Side-chain requirements for a minibinder against a bacterial macro domain

A surface built largely from loops poses an awkward chemical problem, because its exposed backbone and charged side chains are already well served by water, and a binder must compensate for any water it displaces. The site examined here, on a bacterial macro domain-containing protein, combined glycine-rich loops and lysines with aliphatic and aromatic side chains. The binder was a helical miniprotein of 90 residues. All structures were generated by modelling, and every effect on binding was computed from them rather than measured.

Target sequence: MERHTKIFVFGSNLAGRHGKGAALFARQYHGAINGKGEGFQGASYAIPTKNQKLESLPLEQIKEAANRFKAFAATHPEMLFQVTPIGCGLAGYVPVEIAPMFEGCPDNCELPDEFRKVLERQAFF

Starting binder sequence: SAKNLSEAERRRLNAEIMEIMLARLREENPELARMFMEALHNEFGESKSDREIFESFDDQDFNEDADFLFTLVSPEAQAELREEMKRLRQ

Each trial edited the best design so far and was compared with it. The starting design could not be placed on the target with confidence.

Trial 1. The binder received phenylalanine in place of Met35 on helix 2, with glutamate in place of Asp61 and tryptophan in place of Phe70 on helix 4. None of the old residues had a known contact. The variant was a poorer predicted binder than the start. It too lacked a reliable placement, so no contact could explain the effect of these larger side chains.

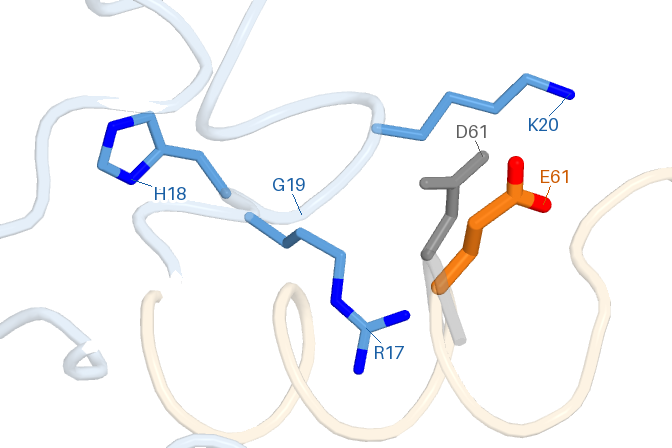
Glutamate in place of binder Asp61 near target Arg17, His18, Gly19 and Lys20, with the old side chain in gray, the new one in orange and the target's residues in blue. Dashes in these pictures mark polar contacts in a single prediction; the discussion ignores those that don't recur across predictions.

Trial 2. Again from the start, the edits were glutamine in place of Ala39, tyrosine in place of Asp61 and serine in place of Asp65, all without established contacts. Together they were predicted to impair binding. The position of the binder remained uncertain, leaving no structural account of the result.

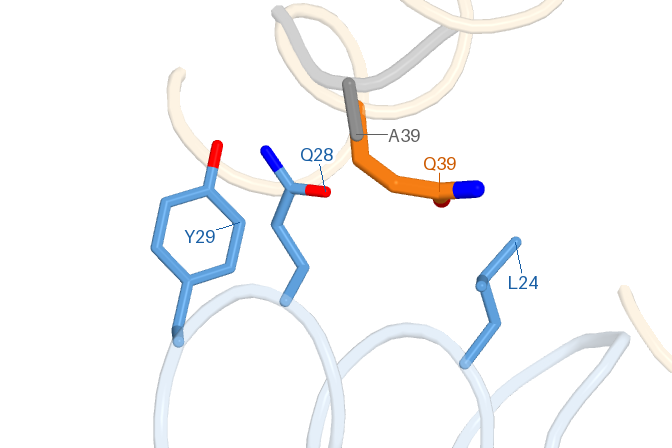
Glutamine in place of binder Ala39 near target Leu24, Gln28 and Tyr29, with the old binder laid onto the new pose.

Trial 3. Amides and acids were exchanged at positions with no defined partners: asparagine in place of Glu38, glutamate in place of Gln60 and aspartate in place of Asn63. This variant was predicted to bind far more tightly and became the best design so far. A defined interface emerged, in which Asn38 hydrogen-bonded to target Tyr29, Glu60 formed a salt bridge with target Lys20 and lay against Leu54, and Asp63 grazed target Ala91. Added negative charge on helix 4 plausibly suited the lysine-bearing loops, although no edit could be credited alone.

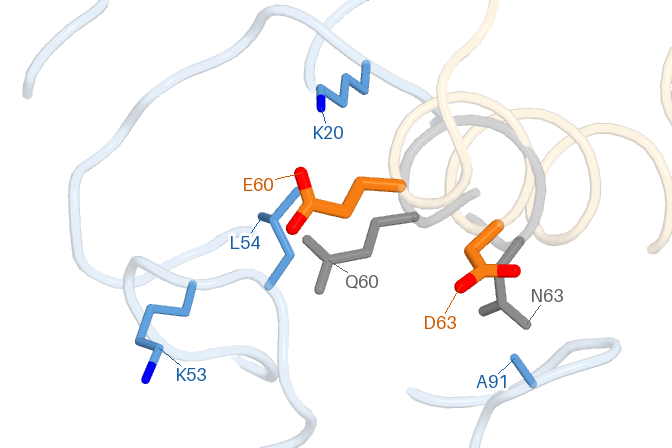
Glutamate in place of binder Gln60 and aspartate in place of Asn63 near target Lys20, Lys53, Leu54 and Ala91, with the old binder laid onto the new pose.

Trial 4. The new design was given isoleucine in place of Asn38, tyrosine in place of Leu40 and leucine in place of Phe68. Asn38 had bonded to target Tyr29, Leu40 had brushed Leu24, and Phe68 had rested on Gly21, Ala22 and Phe25. The combination scored far below the best design so far, and the binder could no longer be placed reliably. Removing a hydrogen-bonding amide or a well-seated ring could each have contributed, as could the bulk added at position 40.

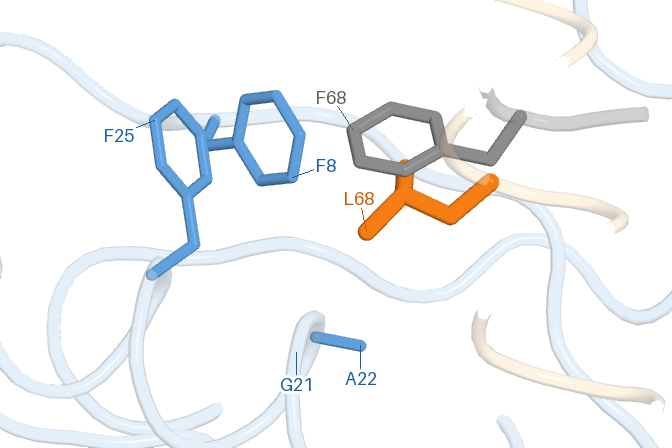
Leucine in place of binder Phe68, with target Phe8, Gly21, Ala22 and Phe25.

Trial 5. The only edit was leucine in place of Phe44, a helix 2 residue in marginal contact with target Gly19. It was predicted to impair binding severely. Leu44 made an equally faint contact with target Lys20, a difference too small to explain the loss.

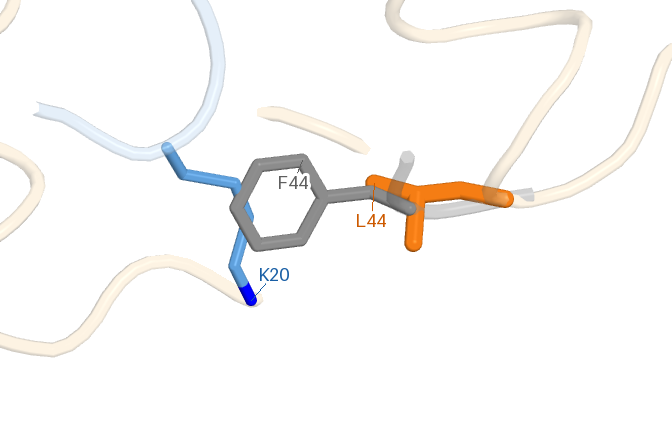
Leucine in place of binder Phe44 near target Lys20, with the old binder laid onto the new pose.

Trial 6. This variant carried leucine in place of Met21, aspartate in place of Met35 and valine in place of Phe68. On the target, Met21 of helix 1 had touched Leu90; Met35 had lain across Phe25 and Tyr29, with a backbone hydrogen bond to the latter; and Phe68 had covered Gly21, Ala22 and Phe25. The result was a far poorer predicted binder, with no dependable pose. A charge at position 35 and a short side chain at 68 probably both suited the nonpolar surface around target Phe25 badly.

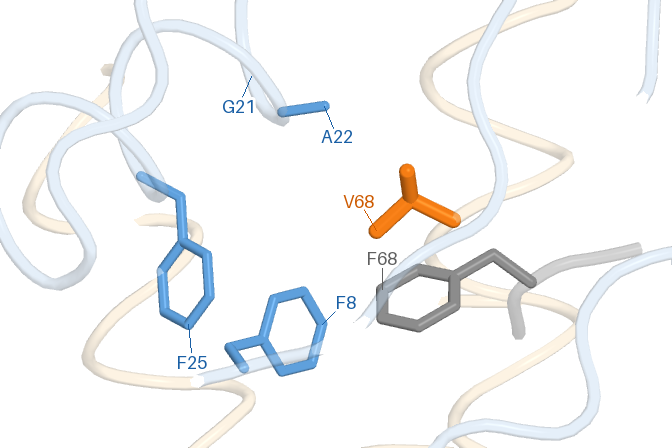
Valine in place of binder Phe68, with target Phe8, Gly21, Ala22 and Phe25.

Trial 7. Histidine was tried in place of Phe44, at the fringe contact with target Gly19. Predicted binding was essentially unchanged, and the edit was not retained. His44 made no persistent contact with the target. Since histidine was tolerated and leucine was not, a flat ring may have mattered here, perhaps for the binder's own structure.

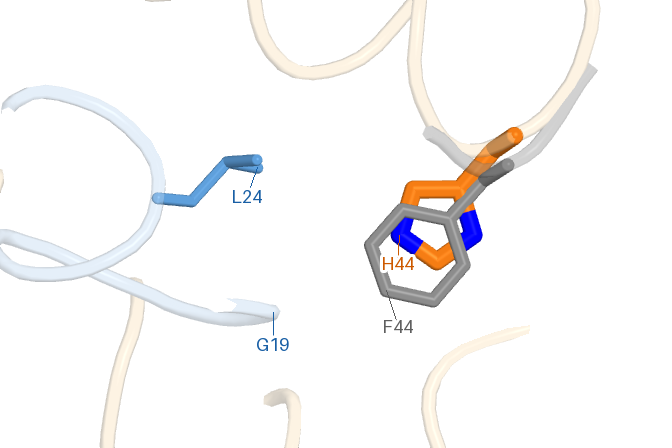
Histidine in place of binder Phe44, with target Gly19 and Leu24.

Trial 8. Helix 2 received phenylalanine in place of Leu32, which had pressed against target Phe25. The variant was predicted to bind more weakly. The new ring met the same residue and gained no other partner. The contacts offered no clear explanation, although the larger, stiffer side chain may have fitted less comfortably.

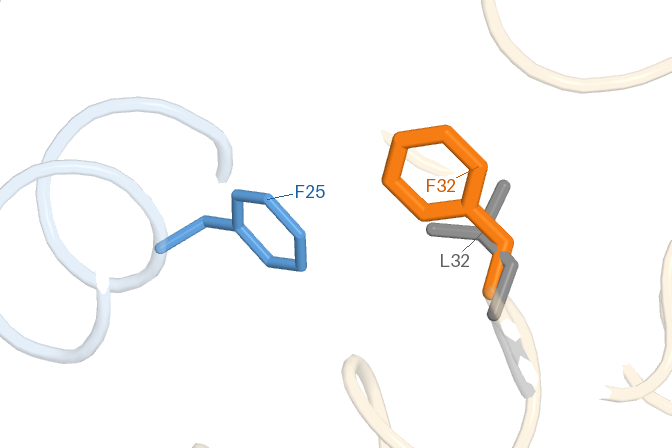
Phenylalanine in place of binder Leu32 beside target Phe25.

Trial 9. The edits were isoleucine in place of Glu43, alanine in place of Glu60 and alanine in place of Phe68. Glu43 had paired with target Arg27 and touched Leu24, Glu60 had paired with Lys20 and touched Leu54, and Phe68 had sat on Gly21, Ala22 and Phe25. The variant scored far below the best design so far and had no trustworthy placement. Losing charge pairing and aromatic packing together was the likely cause, in unknown proportions.

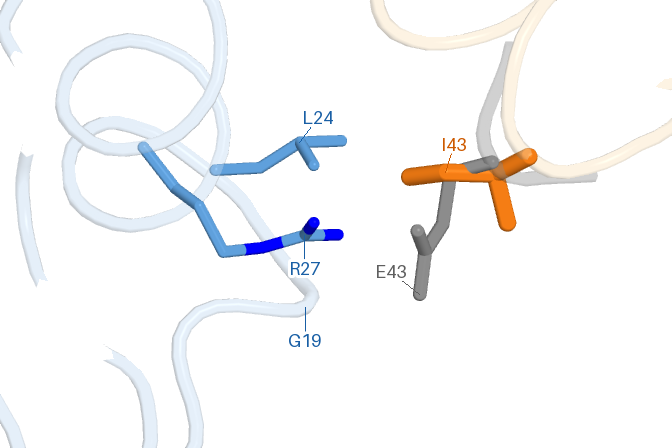
Isoleucine in place of binder Glu43 near target Gly19, Leu24 and Arg27, with the variant laid onto the earlier design's pose.

Trial 10. Histidine was introduced alone in place of Phe68, the ring over target Gly21, Ala22 and Phe25. A large impairment of binding was predicted. The binder shifted, leaving His68 only skimming target Leu24. Asp63 gained a salt bridge with target Lys50, but Glu64 lost its packing on that lysine and Asp67 its hydrogen bond to the backbone of target Ala91. The smaller, more polar ring apparently held this nonpolar patch less securely.

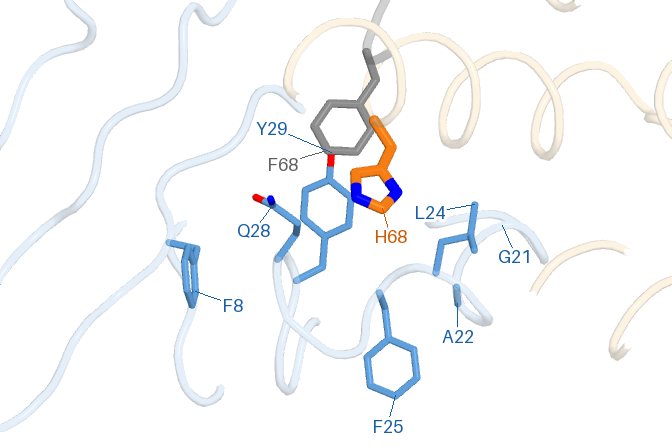
Histidine in place of binder Phe68, with target Phe8, Gly21, Ala22, Leu24 and Phe25 among the residues drawn.

Trial 11. The edit was asparagine in place of Asp65, which had hydrogen-bonded to the backbone of target Gly21. It was predicted to improve binding and was carried forward in the best design so far. Asn65 bonded to the same backbone, so no new partner accounted for the gain. A neutral amide costs less to remove from water than a carboxylate and can donate as well as accept hydrogen bonds, either of which might have helped.

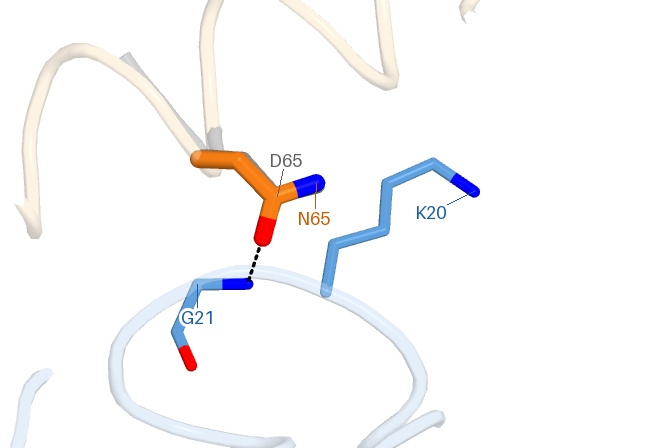
Asparagine in place of binder Asp65, with target Lys20 and Gly21.

Trial 12. Aspartate was put in place of Glu60, which in the updated design lay against target Leu54 while Asp61 made the salt bridge with Lys20. The variant scored about level with the best design so far and was not adopted. Asp60 touched both Lys20 and Leu54, suggesting that this position accommodated an acid of either length.

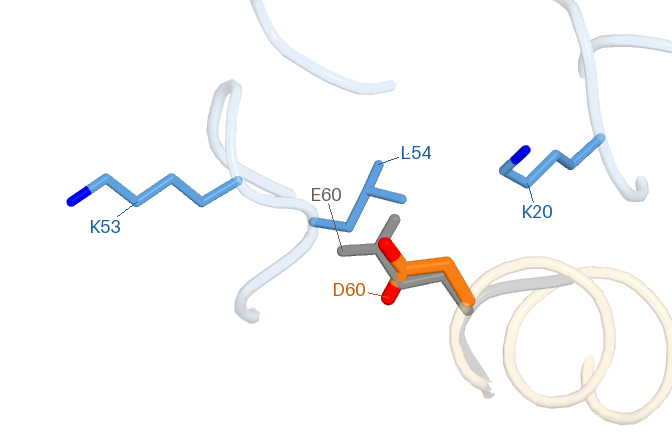
Aspartate in place of binder Glu60, with target Lys20, Lys53 and Leu54.

Trial 13. Helix 4 received glutamate in place of Asp61, glutamate in place of Asp67 and histidine in place of Phe70. Asp61 had paired with target Lys20, Asp67 had lain on Gly89 and bonded to the backbone of Leu90 and Ala91, and Phe70 had rested on Leu90. Binding was predicted to be weaker. Glu61 touched Lys20 without a salt bridge, Glu67 moved onto target Cys88 and Gly89 and bonded to the backbone of Gly89, and His70 had no lasting contact. The longer acids may have overreached their partners, but the lost packing on Leu90 was an equally plausible cause.

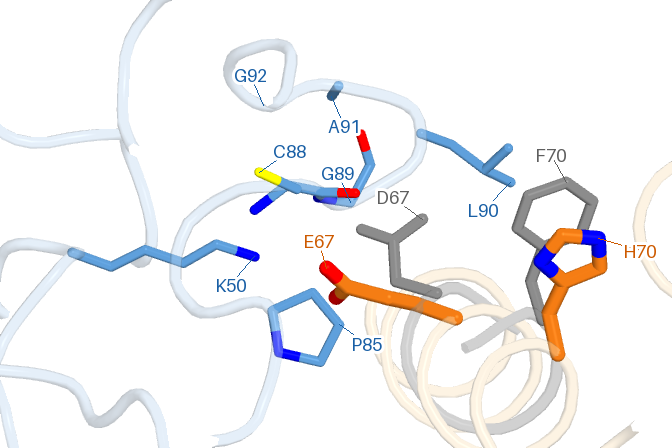
Glutamate in place of binder Asp67 and histidine in place of Phe70, with target Lys50, Pro85 and the loop from Cys88 to Gly92.

Trial 14. The variant combined tyrosine in place of Glu64, methionine in place of Phe68 and alanine in place of Met85. Glu64 had lain against target Lys20 and Lys50, forming a salt bridge with the latter; Phe68 now reached Phe8 as well as Gly21, Ala22 and Phe25; and Met85 of helix 5 had touched Leu90. This was a much poorer predicted binder. In a shifted pose, Tyr64 lay along target Gly19 to Gly21, Met68 retained only Ala22, and Ala85 still met Leu90. Binder Phe36 and Ala39 moved onto target Ala22, and Leu40 onto Gly21, while Leu32 and Met35 left Phe25 and the backbone bond to Tyr29 broke. The new packing apparently could not replace the salt bridge and the cover over Phe25.

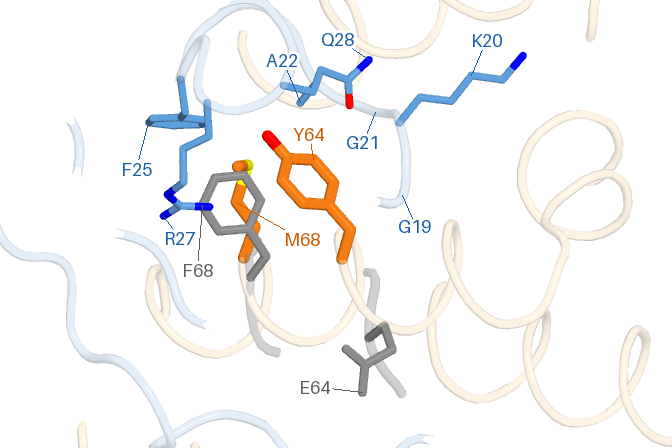
Tyrosine in place of binder Glu64 and methionine in place of Phe68, with target Gly19 to Ala22, Phe25, Arg27 and Gln28.

Trial 15. The edits were tyrosine in place of Phe36, histidine in place of Phe68 and alanine in place of Phe70. These rings had respectively grazed target Phe25, covered Phe8, Gly21, Ala22 and Phe25, and rested on Leu90. The variant scored below the best design so far. Tyr36 still grazed Phe25, His68 kept all of its predecessor's partners except Phe8, and Ala70 made no stable contact. Histidine could thus occupy the patch in this background, unlike in trial 10, and the loss may have reflected reduced nonpolar packing at positions 68 and 70.

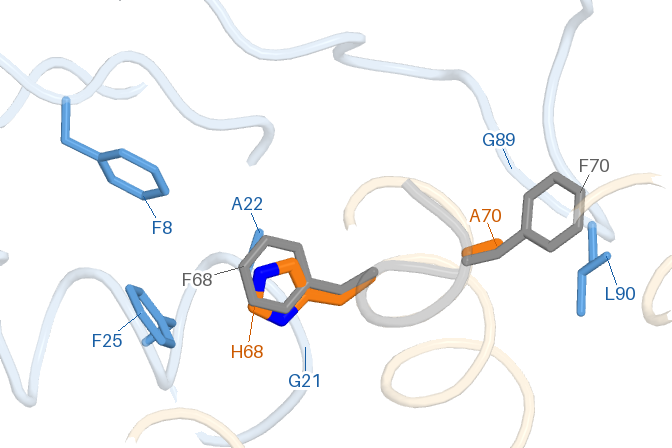
Histidine in place of binder Phe68 and alanine in place of Phe70, with target Phe8, Gly21, Ala22, Phe25, Gly89 and Leu90.

Trial 16. Tryptophan was introduced in place of Thr71, which had sat against target Pro85. The variant was predicted to bind far more weakly, and its placement became uncertain. The indole was probably too large for the space that threonine had occupied.

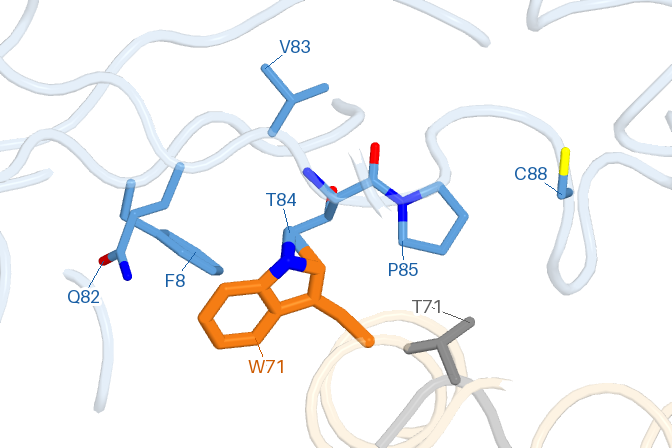
Tryptophan in place of binder Thr71, with target Phe8, Gln82 to Pro85 and Cys88.

Trial 17. The sole edit was isoleucine in place of Phe68, the residue spanning target Phe8, Gly21, Ala22 and Phe25. It was predicted to impair binding greatly, and no reliable pose remained. Hydrophobicity alone therefore seemed insufficient: a branched side chain presumably could not match the reach and flat face of the phenyl ring.

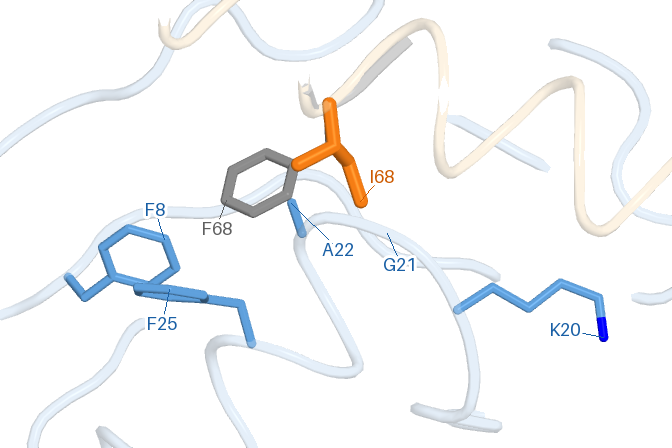
Isoleucine in place of binder Phe68 near target Phe8, Lys20, Gly21, Ala22 and Phe25, with the variant laid onto the earlier design's pose.

The best design overall was that of trial 11, which differed from the start by Asn38, Glu60, Asp63 and Asn65. It was a far better predicted binder than the start, with a confidently modelled interface.

Final binder sequence: SAKNLSEAERRRLNAEIMEIMLARLREENPELARMFMNALHNEFGESKSDREIFESFDDEDFDENADFLFTLVSPEAQAELREEMKRLRQ

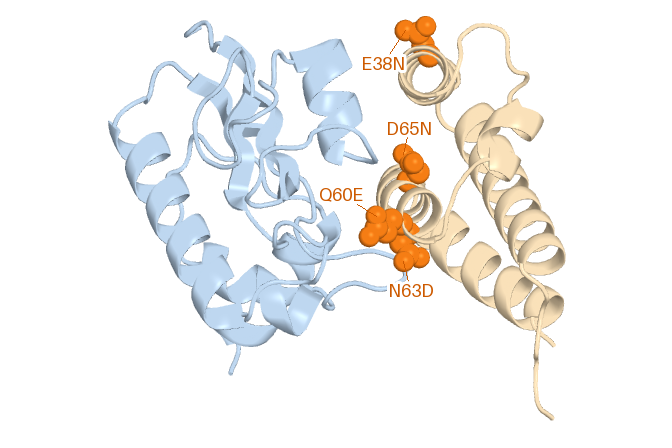
The whole final complex, with the target in pale blue, the binder in pale orange and the side chains that differ from the start as orange spheres.

The predictions favored an interface carried by binder helices 2 and 4, with a nonpolar center and polar margins. The clearest preference was for phenylalanine at position 68, over target Phe8, Gly21, Ala22 and Phe25. Leu32 and Met35 completed the cover of Phe25, Phe70 and Met85 met target Leu90, and the compact Thr71 fitted against Pro85. Neutral asparagine was preferred to aspartate at position 65, facing the backbone of target Gly21.

Support for the other polar positions came mainly from modelled contacts and combined edits. The favored design placed Glu43, Asp61 and Glu64 opposite target Arg27, Lys20 and Lys50, respectively, and the short Asp67 against the backbone of Leu90 and Ala91. Its Asn38 and Asn42 bonded to target Tyr29 and Gln28, with Ala39 lying against Leu24 and Gln28, while position 60 accepted either acid. The predictions argued against aliphatic or polar replacements at binder position 68, tryptophan at 71, phenylalanine at 32 and leucine at 44, and, less certainly, against removing or lengthening the acids that formed salt bridges or backbone hydrogen bonds.